The target is a thioredoxin family protein from an Actinomycetes bacterium, possibly a single domain of it, and the binder is a 69-residue minibinder.

Target sequence: MSTAPGRTVRVEILARRDCPSRDLAISLVDEAIFATGVPARVEMIDVVTEEQARRRRFLGSPSVRVDGRDVDPWADGRTDYSLSTRIYRTERGLAGGPDVGWIGAALVHAAELAAAGGT

Starting binder: SGKSFFEDTLAKFSPEDRERILRLKRRAGPNPSEEEVDEAIREFEEEGASPEAIELLKRYRENLRRRAQ

The predicted pose of the binder on its target:
């Protein structure tokens, strides 16, 4: 037990029920958690209606969030919330899910904040 | 890039331990059962894998248990 087990990072996978990239998103999150060893809790969230998409600030399917923040570095400027299919612009080209490195970096960052936090 | 970050995370392991980890991941796929991970831990122990590699698998098992609940 080399880490404090009570500090669990929250990972959310948001997707439409019929999202063809749902399993891809699950696999990318799994790989990032495995590789980093960060204690994490994973929640699947179905986004069903355009109203839910707006309320959740959903940029399309699938989306991945770590402690409430989208893992895509380019997400902050976007406000096009909808039930659409999300296309990710990665160093390797267009993809149906976020880069695994973005997820890994977000996990490590969240764990570092928890360790440094005095609030 | 994400590949660079992923490679850096595993780079701390010896080449032999990295090969064990990658072989396991290739065999089990992206969402192995707890039983598959338990077997892998026993295999790593029998093969003399480092305590750090074994600890990585144990942390992964704990994360899988969180998903099953």
């Amino acid at each position: 037990m080399s880490t404090a087990p009570g500090r669990t990072v929250r990972v959310e996978i948001l997707a439409r029920r019929d999202c063809p990239s749902r399993d891809l998103a699950i696999s990318l999150v799994d790989e990032a958690i495995f590789a980093t060893g960060v204690p994490a809790r994973v929640e699947m969230i179905d986004v069903v209606t355009e109203e839910q998409a707006r309320r959740r600030r959903f940029l399309g399917s699938p989306s991945v969030r770590v402690d409430g923040r989208d893992v895509d570095p380019w997400a902050d400027g976007r406000t096009d919330y909808s039930l659409s299919t999300r296309i990710y612009r990665t160093e390797r080209g267009l993809a149906g899910g976020p880069d695994v490195g973005w997820i890994g970096a977000a996990l490590v960052h969240a764990a570092e904040l928890a360790a440094a936090g005095g609030t | 890039s994400g590949k660079s970050f992923f490679e850096d995370t595993l780079a701390k392991f010896s080449p032999e331990d990295r090969e064990r980890i990658l072989r396991l991941k290739r065999r089990a796929g992206p969402n192995p059962s707890e039983e598959e991970v338990d077997e892998a831990i026993r295999e790593f122990e029998e093969e003399g894998a480092s305590p750090e590699a074994i600890e990585l698998l144990k942390r992964y098992r704990e994360n899988l248990r969180r998903r099953a609940q």

The site centers on the target helix running through I26 to T36. It also takes in the following loop and strand, G37 to V42, and a second helix bearing V100, G101 and G104.

All structures and effects on binding here are computed, not measured, and reflect how a structure prediction model judges the interface. Each candidate is built from, and compared with, the template, the best design so far.

## Candidate 1

Problem: What does F6D/E55A/L57D do to the starting binder?

Solution: The modelled interface deteriorates sharply, and the binder cannot be placed reliably. In the template, F6 in helix 1 rests on target E31 and A35, L57 in helix 4 rests on target F34, and E55 has no lasting contact. Putting carboxylates against a largely nonpolar patch, one beside acidic E31, is a plausible cause, though the substitutions are not tested separately.

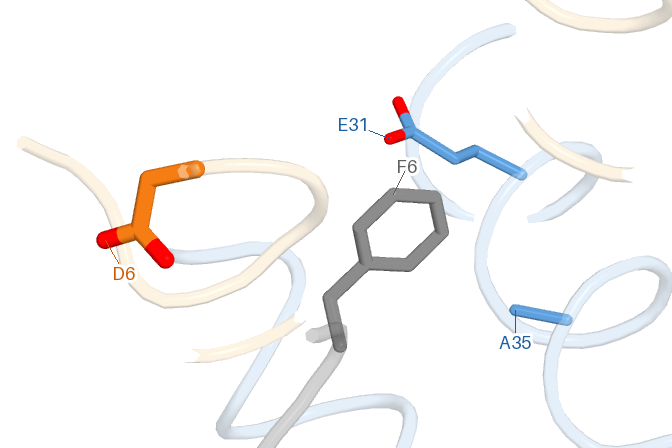
F6D near target E31 and A35, overlaid on the template's pose, with the old side chain gray, the new one orange and target residues blue. Dashes in these pictures mark polar contacts in a single prediction; some don't hold up in repeat predictions, and the text doesn't count them.

## Candidate 2

Problem: How does the charge reversal E62R in helix 4 fare?

Solution: The modelled interface deteriorates, so the template stays. Neither glutamate nor arginine holds a steady contact with the target here, and the contacts leave the result unexplained.

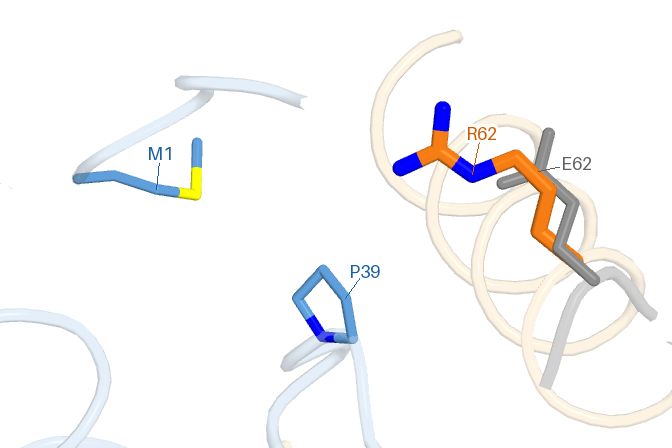
E62R with target M1 and P39.

## Candidate 3

Problem: What follows from L56E/R59W/Y60M, all in helix 4?

Solution: A large deterioration follows, with no dependable pose. The template's L56 and Y60 both pack on target F34, Y60 also hydrogen bonds to target D30, and R59 lies against target G37. Glutamate brings charge to an aromatic surface, methionine lacks tyrosine's hydroxyl, and tryptophan adds bulk beside the loop. Any of these could contribute.

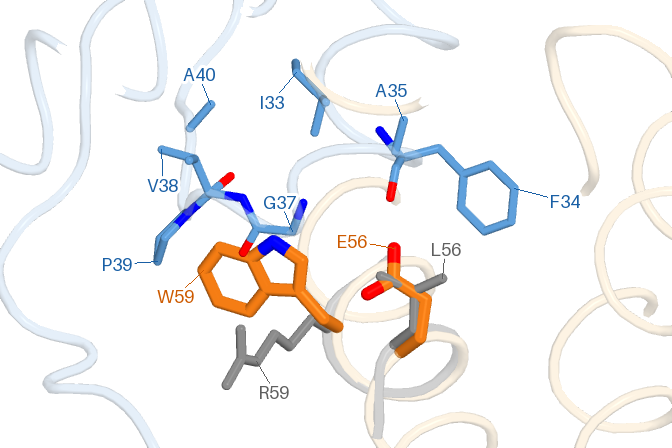
L56E and R59W overlaid on the template's pose, near target I33 to A35 and G37 to A40.

## Candidate 4

Problem: What is the effect of adding a hydroxyl with F5Y?

Solution: The modelled interface deteriorates. Binder F5 packs on target T36, G101, G104, A105 and V108, whereas Y5 keeps only the glycines. Glycines let a ring come close to the helix backbone, and this mostly nonpolar surface may have little room for a hydroxyl. F5 stays.

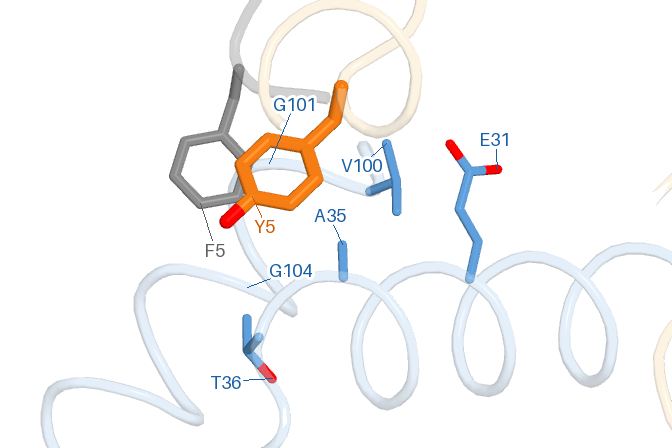
F5Y near target T36, G101 and G104, with the old binder overlaid on the new pose.

## Candidate 5

Problem: How does E55L/R67F, near the binder's C-terminal end, compare with the template?

Solution: The modelled interface deteriorates greatly, and the pose becomes uncertain. Binder R67 forms a salt bridge with target D30, which phenylalanine cannot do. E55 has no stable target contact, but it may help its own helix, so the loss cannot be assigned to position 67 alone.

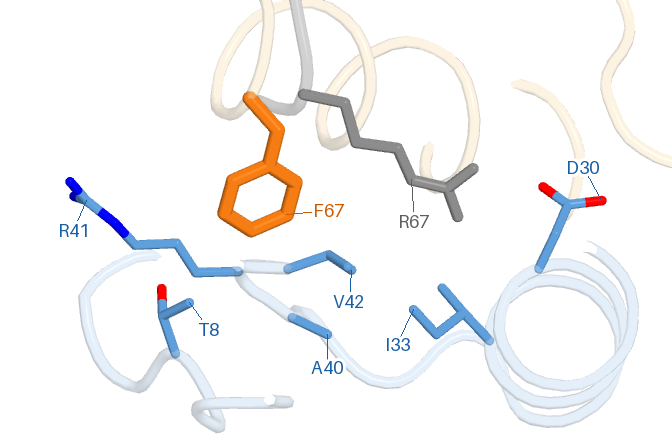
R67F overlaid on the template's pose, near target D30, I33 and V42.

## Candidate 6

Problem: What happens with R67W alone?

Solution: The modelled interface improves, and this candidate becomes the template. The salt bridge to target D30 disappears, but W67 still packs on D30 and also reaches I26, V29 and V42. The broad indole appears to cover nonpolar surface between the target's helix and strand, outweighing the lost charge pair. Elsewhere, binder P30 gains packing on target D30, binder N31 gains a backbone hydrogen bond to it, and binder R66 meets target A40.

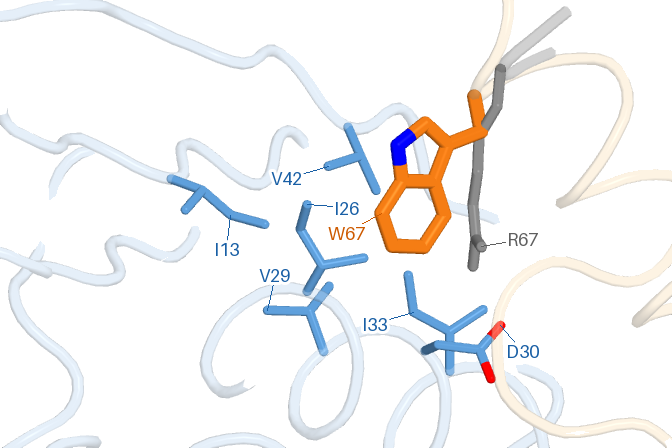
R67W among target I26, V29, D30 and V42.

## Candidate 7

Problem: Where does G2S/F6L/L24A leave the interface?

Solution: The modelled interface improves, and all three substitutions carry forward. Binder L6 keeps phenylalanine's contacts with target E31 and A35 and adds F34. In helix 2, L24 only grazes F34, and A24 has no steady contact; nor does loop position 2, before or after. A better fit of leucine beside F34 is a reasonable inference, but no candidate isolates it.

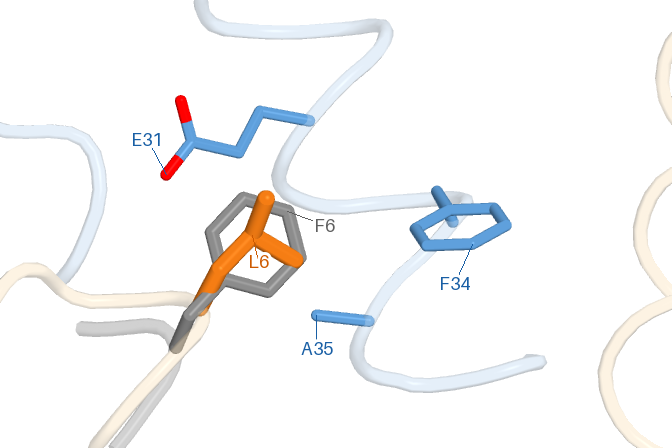
F6L beside target E31, F34 and A35.

## Candidate 8

Problem: What comes of L6M/T9K in helix 1?

Solution: An improvement in the modelled interface makes this the new template. Binder M6 touches the same target E31, F34 and A35 as leucine, and K9 rests on A35 as threonine does. Flexible methionine may settle more snugly, and lysine generally favors a helix more than threonine, but the unchanged contacts do not reveal the cause.

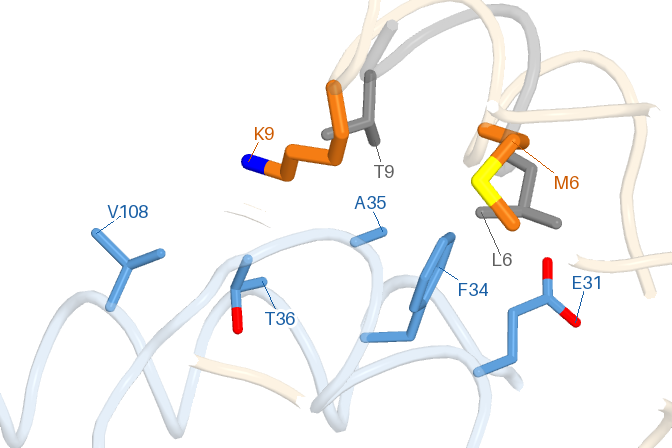
L6M and T9K near target E31, F34 and A35.

## Candidate 9

Problem: How does the binder respond to two tyrosines, S2Y/R59Y?

Solution: The modelled interface deteriorates severely, leaving no trustworthy pose. In the current template, S2 just brushes target E31, R92 and V100, while R59 lies on target G37. A rigid ring might crowd either spot, and the pair cannot show which matters.

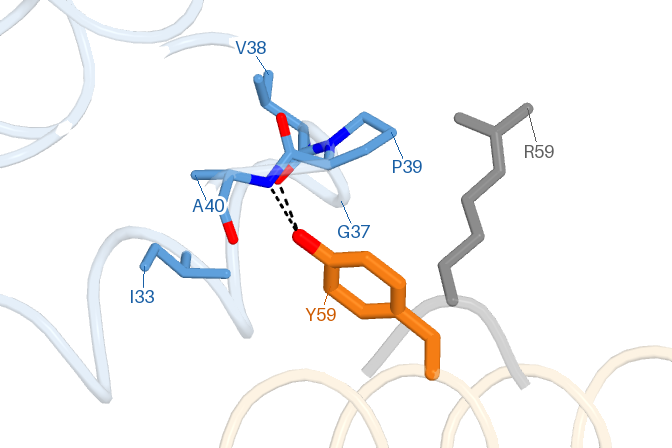
R59Y near target G37, V38 and P39.

## Candidate 10

Problem: What does S1N/R66S do?

Solution: It makes the modelled interface deteriorate markedly. Binder position 1 stays without a regular contact. R66 lies along target P39, A40 and R41, whereas S66 offers only a hydrogen bond to the A40 backbone. That bond probably cannot replace the long side chain's packing, although S1N may share responsibility.

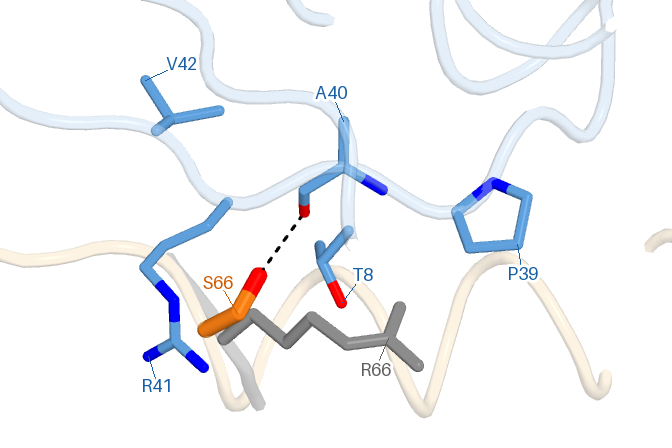
R66S beside target P39, A40 and R41.

## Candidate 11

Problem: What results from R59H/Y60F/R66Q in helix 4?

Solution: The modelled interface deteriorates steeply, and no convincing placement emerges. Y60F removes the hydroxyl that bonds to target D30. The other substitutions shorten the arginines lying over target G37 and P39 to R41. Lost hydrogen bonding and lost reach are both plausible, inseparable causes.

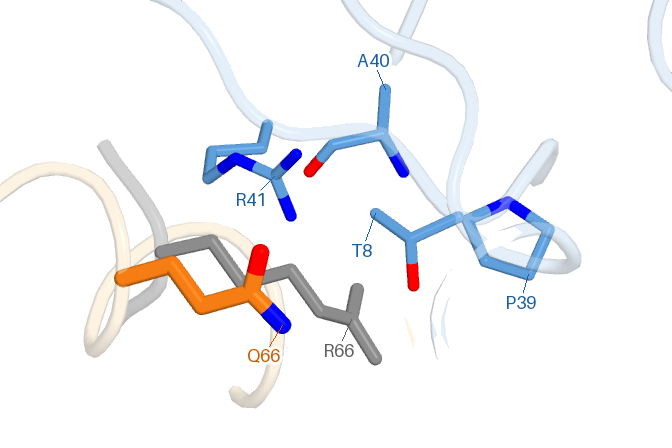
R66Q overlaid on the template's pose, near target P39, A40 and R41.

## Candidate 12

Problem: What is the effect of W67V?

Solution: A large deterioration appears in the modelled interface. Where binder W67 spans target I26, V29, D30 and V42, valine only skims V42. The backbone hydrogen bond between binder N31 and target D30 also disappears. This single substitution suggests that nonpolar character is insufficient without size and reach.

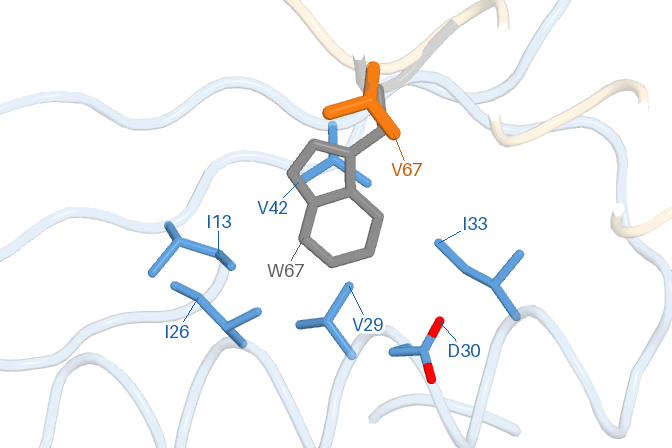
W67V among target I26, V29, D30 and V42.

## Candidate 13

Problem: How does P30Y/R59L fare?

Solution: The modelled interface is essentially unchanged, and the template is retained. Binder Y30 keeps the loop proline's contacts with target S27 and D30, adds packing on D23 and I26, and hydrogen bonds to D23. L59 rests on target G37 as arginine does. Extra contacts therefore need not bring a predicted gain, though the substitutions could offset each other.

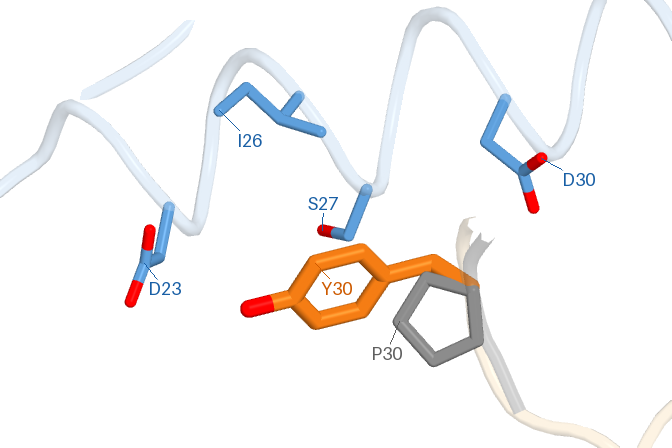
P30Y with target D23, I26, S27 and D30.

## Candidate 14

Problem: What happens with F5M/K9R/N31F?

Solution: The modelled interface deteriorates substantially. Binder F5 by now packs on target E31, A32, A35, V100, G101 and G104; M5 loses E31 and G101 and picks up T36. R9 adds hydrogen bonds to the target backbone at A35 and T36. F31 keeps the backbone bond to target D30 and packs on I26, D30 and V42, surface that W67 uses in the template.

Binder R66 gains a hydrogen bond to target T8, but M6 loses target E31, R59 loses G37, and Y60 no longer packs on D30. The new contacts may come at the cost of the overall fit, with no single substitution clearly responsible.

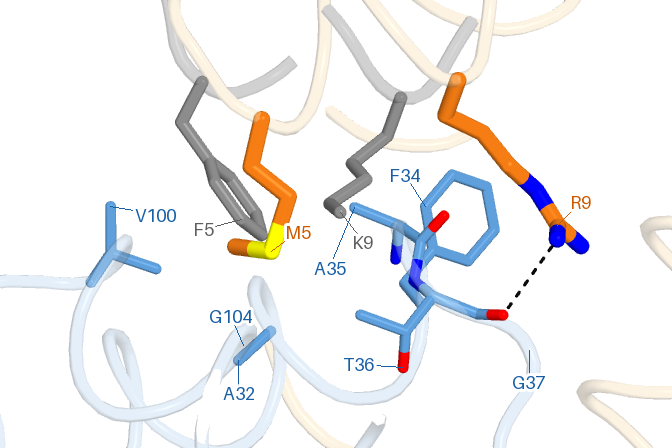
F5M and K9R near target A32, A35, T36, V100 and G104.

## Candidate 15

Problem: How does K9I/R59S/N63I compare?

Solution: The modelled interface deteriorates heavily, and the pose is unresolved. The template's N63 packs on target I33 and P39 and hydrogen bonds to the backbone of V38 and A40. Isoleucine's side chain cannot make those bonds, a likely cost. K9 on target A35 and R59 on target G37 change too, so the cause remains uncertain.

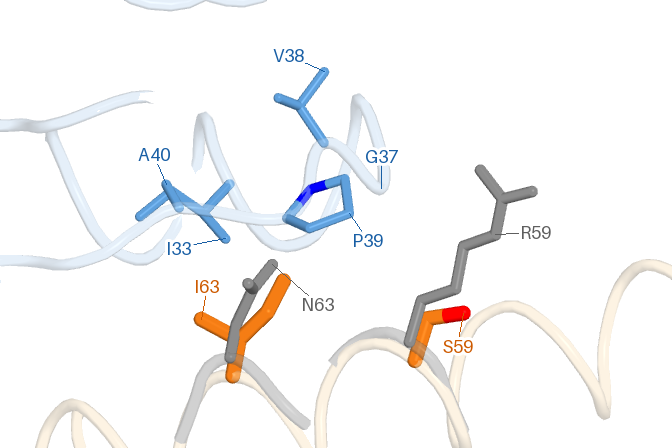
N63I and R59S overlaid on the template's pose, near target I33 and G37 to A40.

## Candidate 16

Problem: What does K25R/N63S/W67R do?

Solution: The modelled interface deteriorates, and the template stands. Like lysine, binder R25 pairs with target D30 and packs on F34. S63 keeps only the backbone bond to target A40. R67 regains its D30 salt bridge and touches V42 but gives up I26 and V29, while binder P30 and N31 lose their D30 contacts. New hydrogen bonds from binder R59 to the target G37 backbone and R66 to target T8 apparently do not compensate. The result agrees with the earlier preference for W67, though N63S may also contribute.

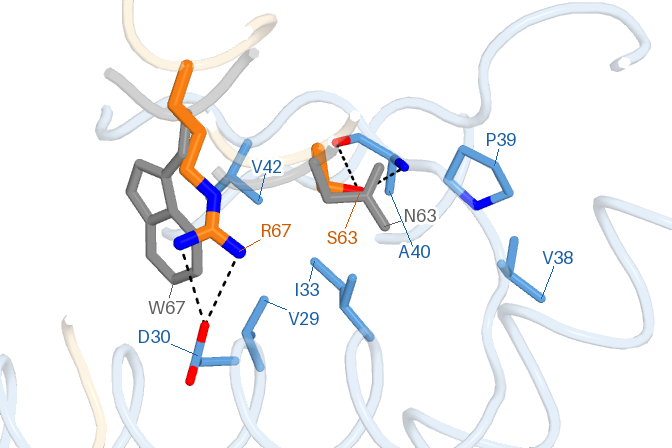
W67R and N63S near target V29, D30, I33, A40 and V42.

## What the target wants

The best design is candidate 8, which carries G2S/F6M/T9K/L24A/R67W relative to the start. Its modelled interface is greatly improved and confidently predicted.

Final binder: SSKSFMEDKLAKFSPEDRERILRAKRRAGPNPSEEEVDEAIREFEEEGASPEAIELLKRYRENLRRWAQ

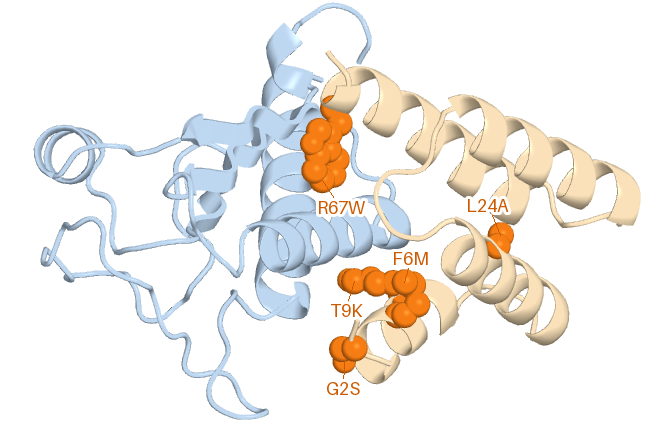
The final complex, with the target pale blue, the binder pale orange and side chains that differ from the start as orange spheres.

The predictions favor tryptophan at binder position 67, covering target I26, V29, D30 and V42, and phenylalanine over tyrosine at position 5, against the helix bearing G101 and G104. These preferences rest on single substitutions. With less certainty, they favor methionine at 6 and lysine at 9 over target A35, and a nonpolar surround for target F34 from binder M6, I21, L56, L57, the Y60 ring and the K25 stem.

The favored polar contacts are specific. Binder K25, N31 and Y60 engage target D30, N63 bonds to the backbone of target V38 and A40, and the long R66 lies along target P39 to R41. Their individual importance is inferred, since they change only in combination.

The predictions argue against a small side chain at 67 and against E62R, despite its lack of steady contact. More tentatively, they discourage acidic residues facing target F34 and A35, shortening R66, and removing the hydrogen-bonding groups of Y60 or N63.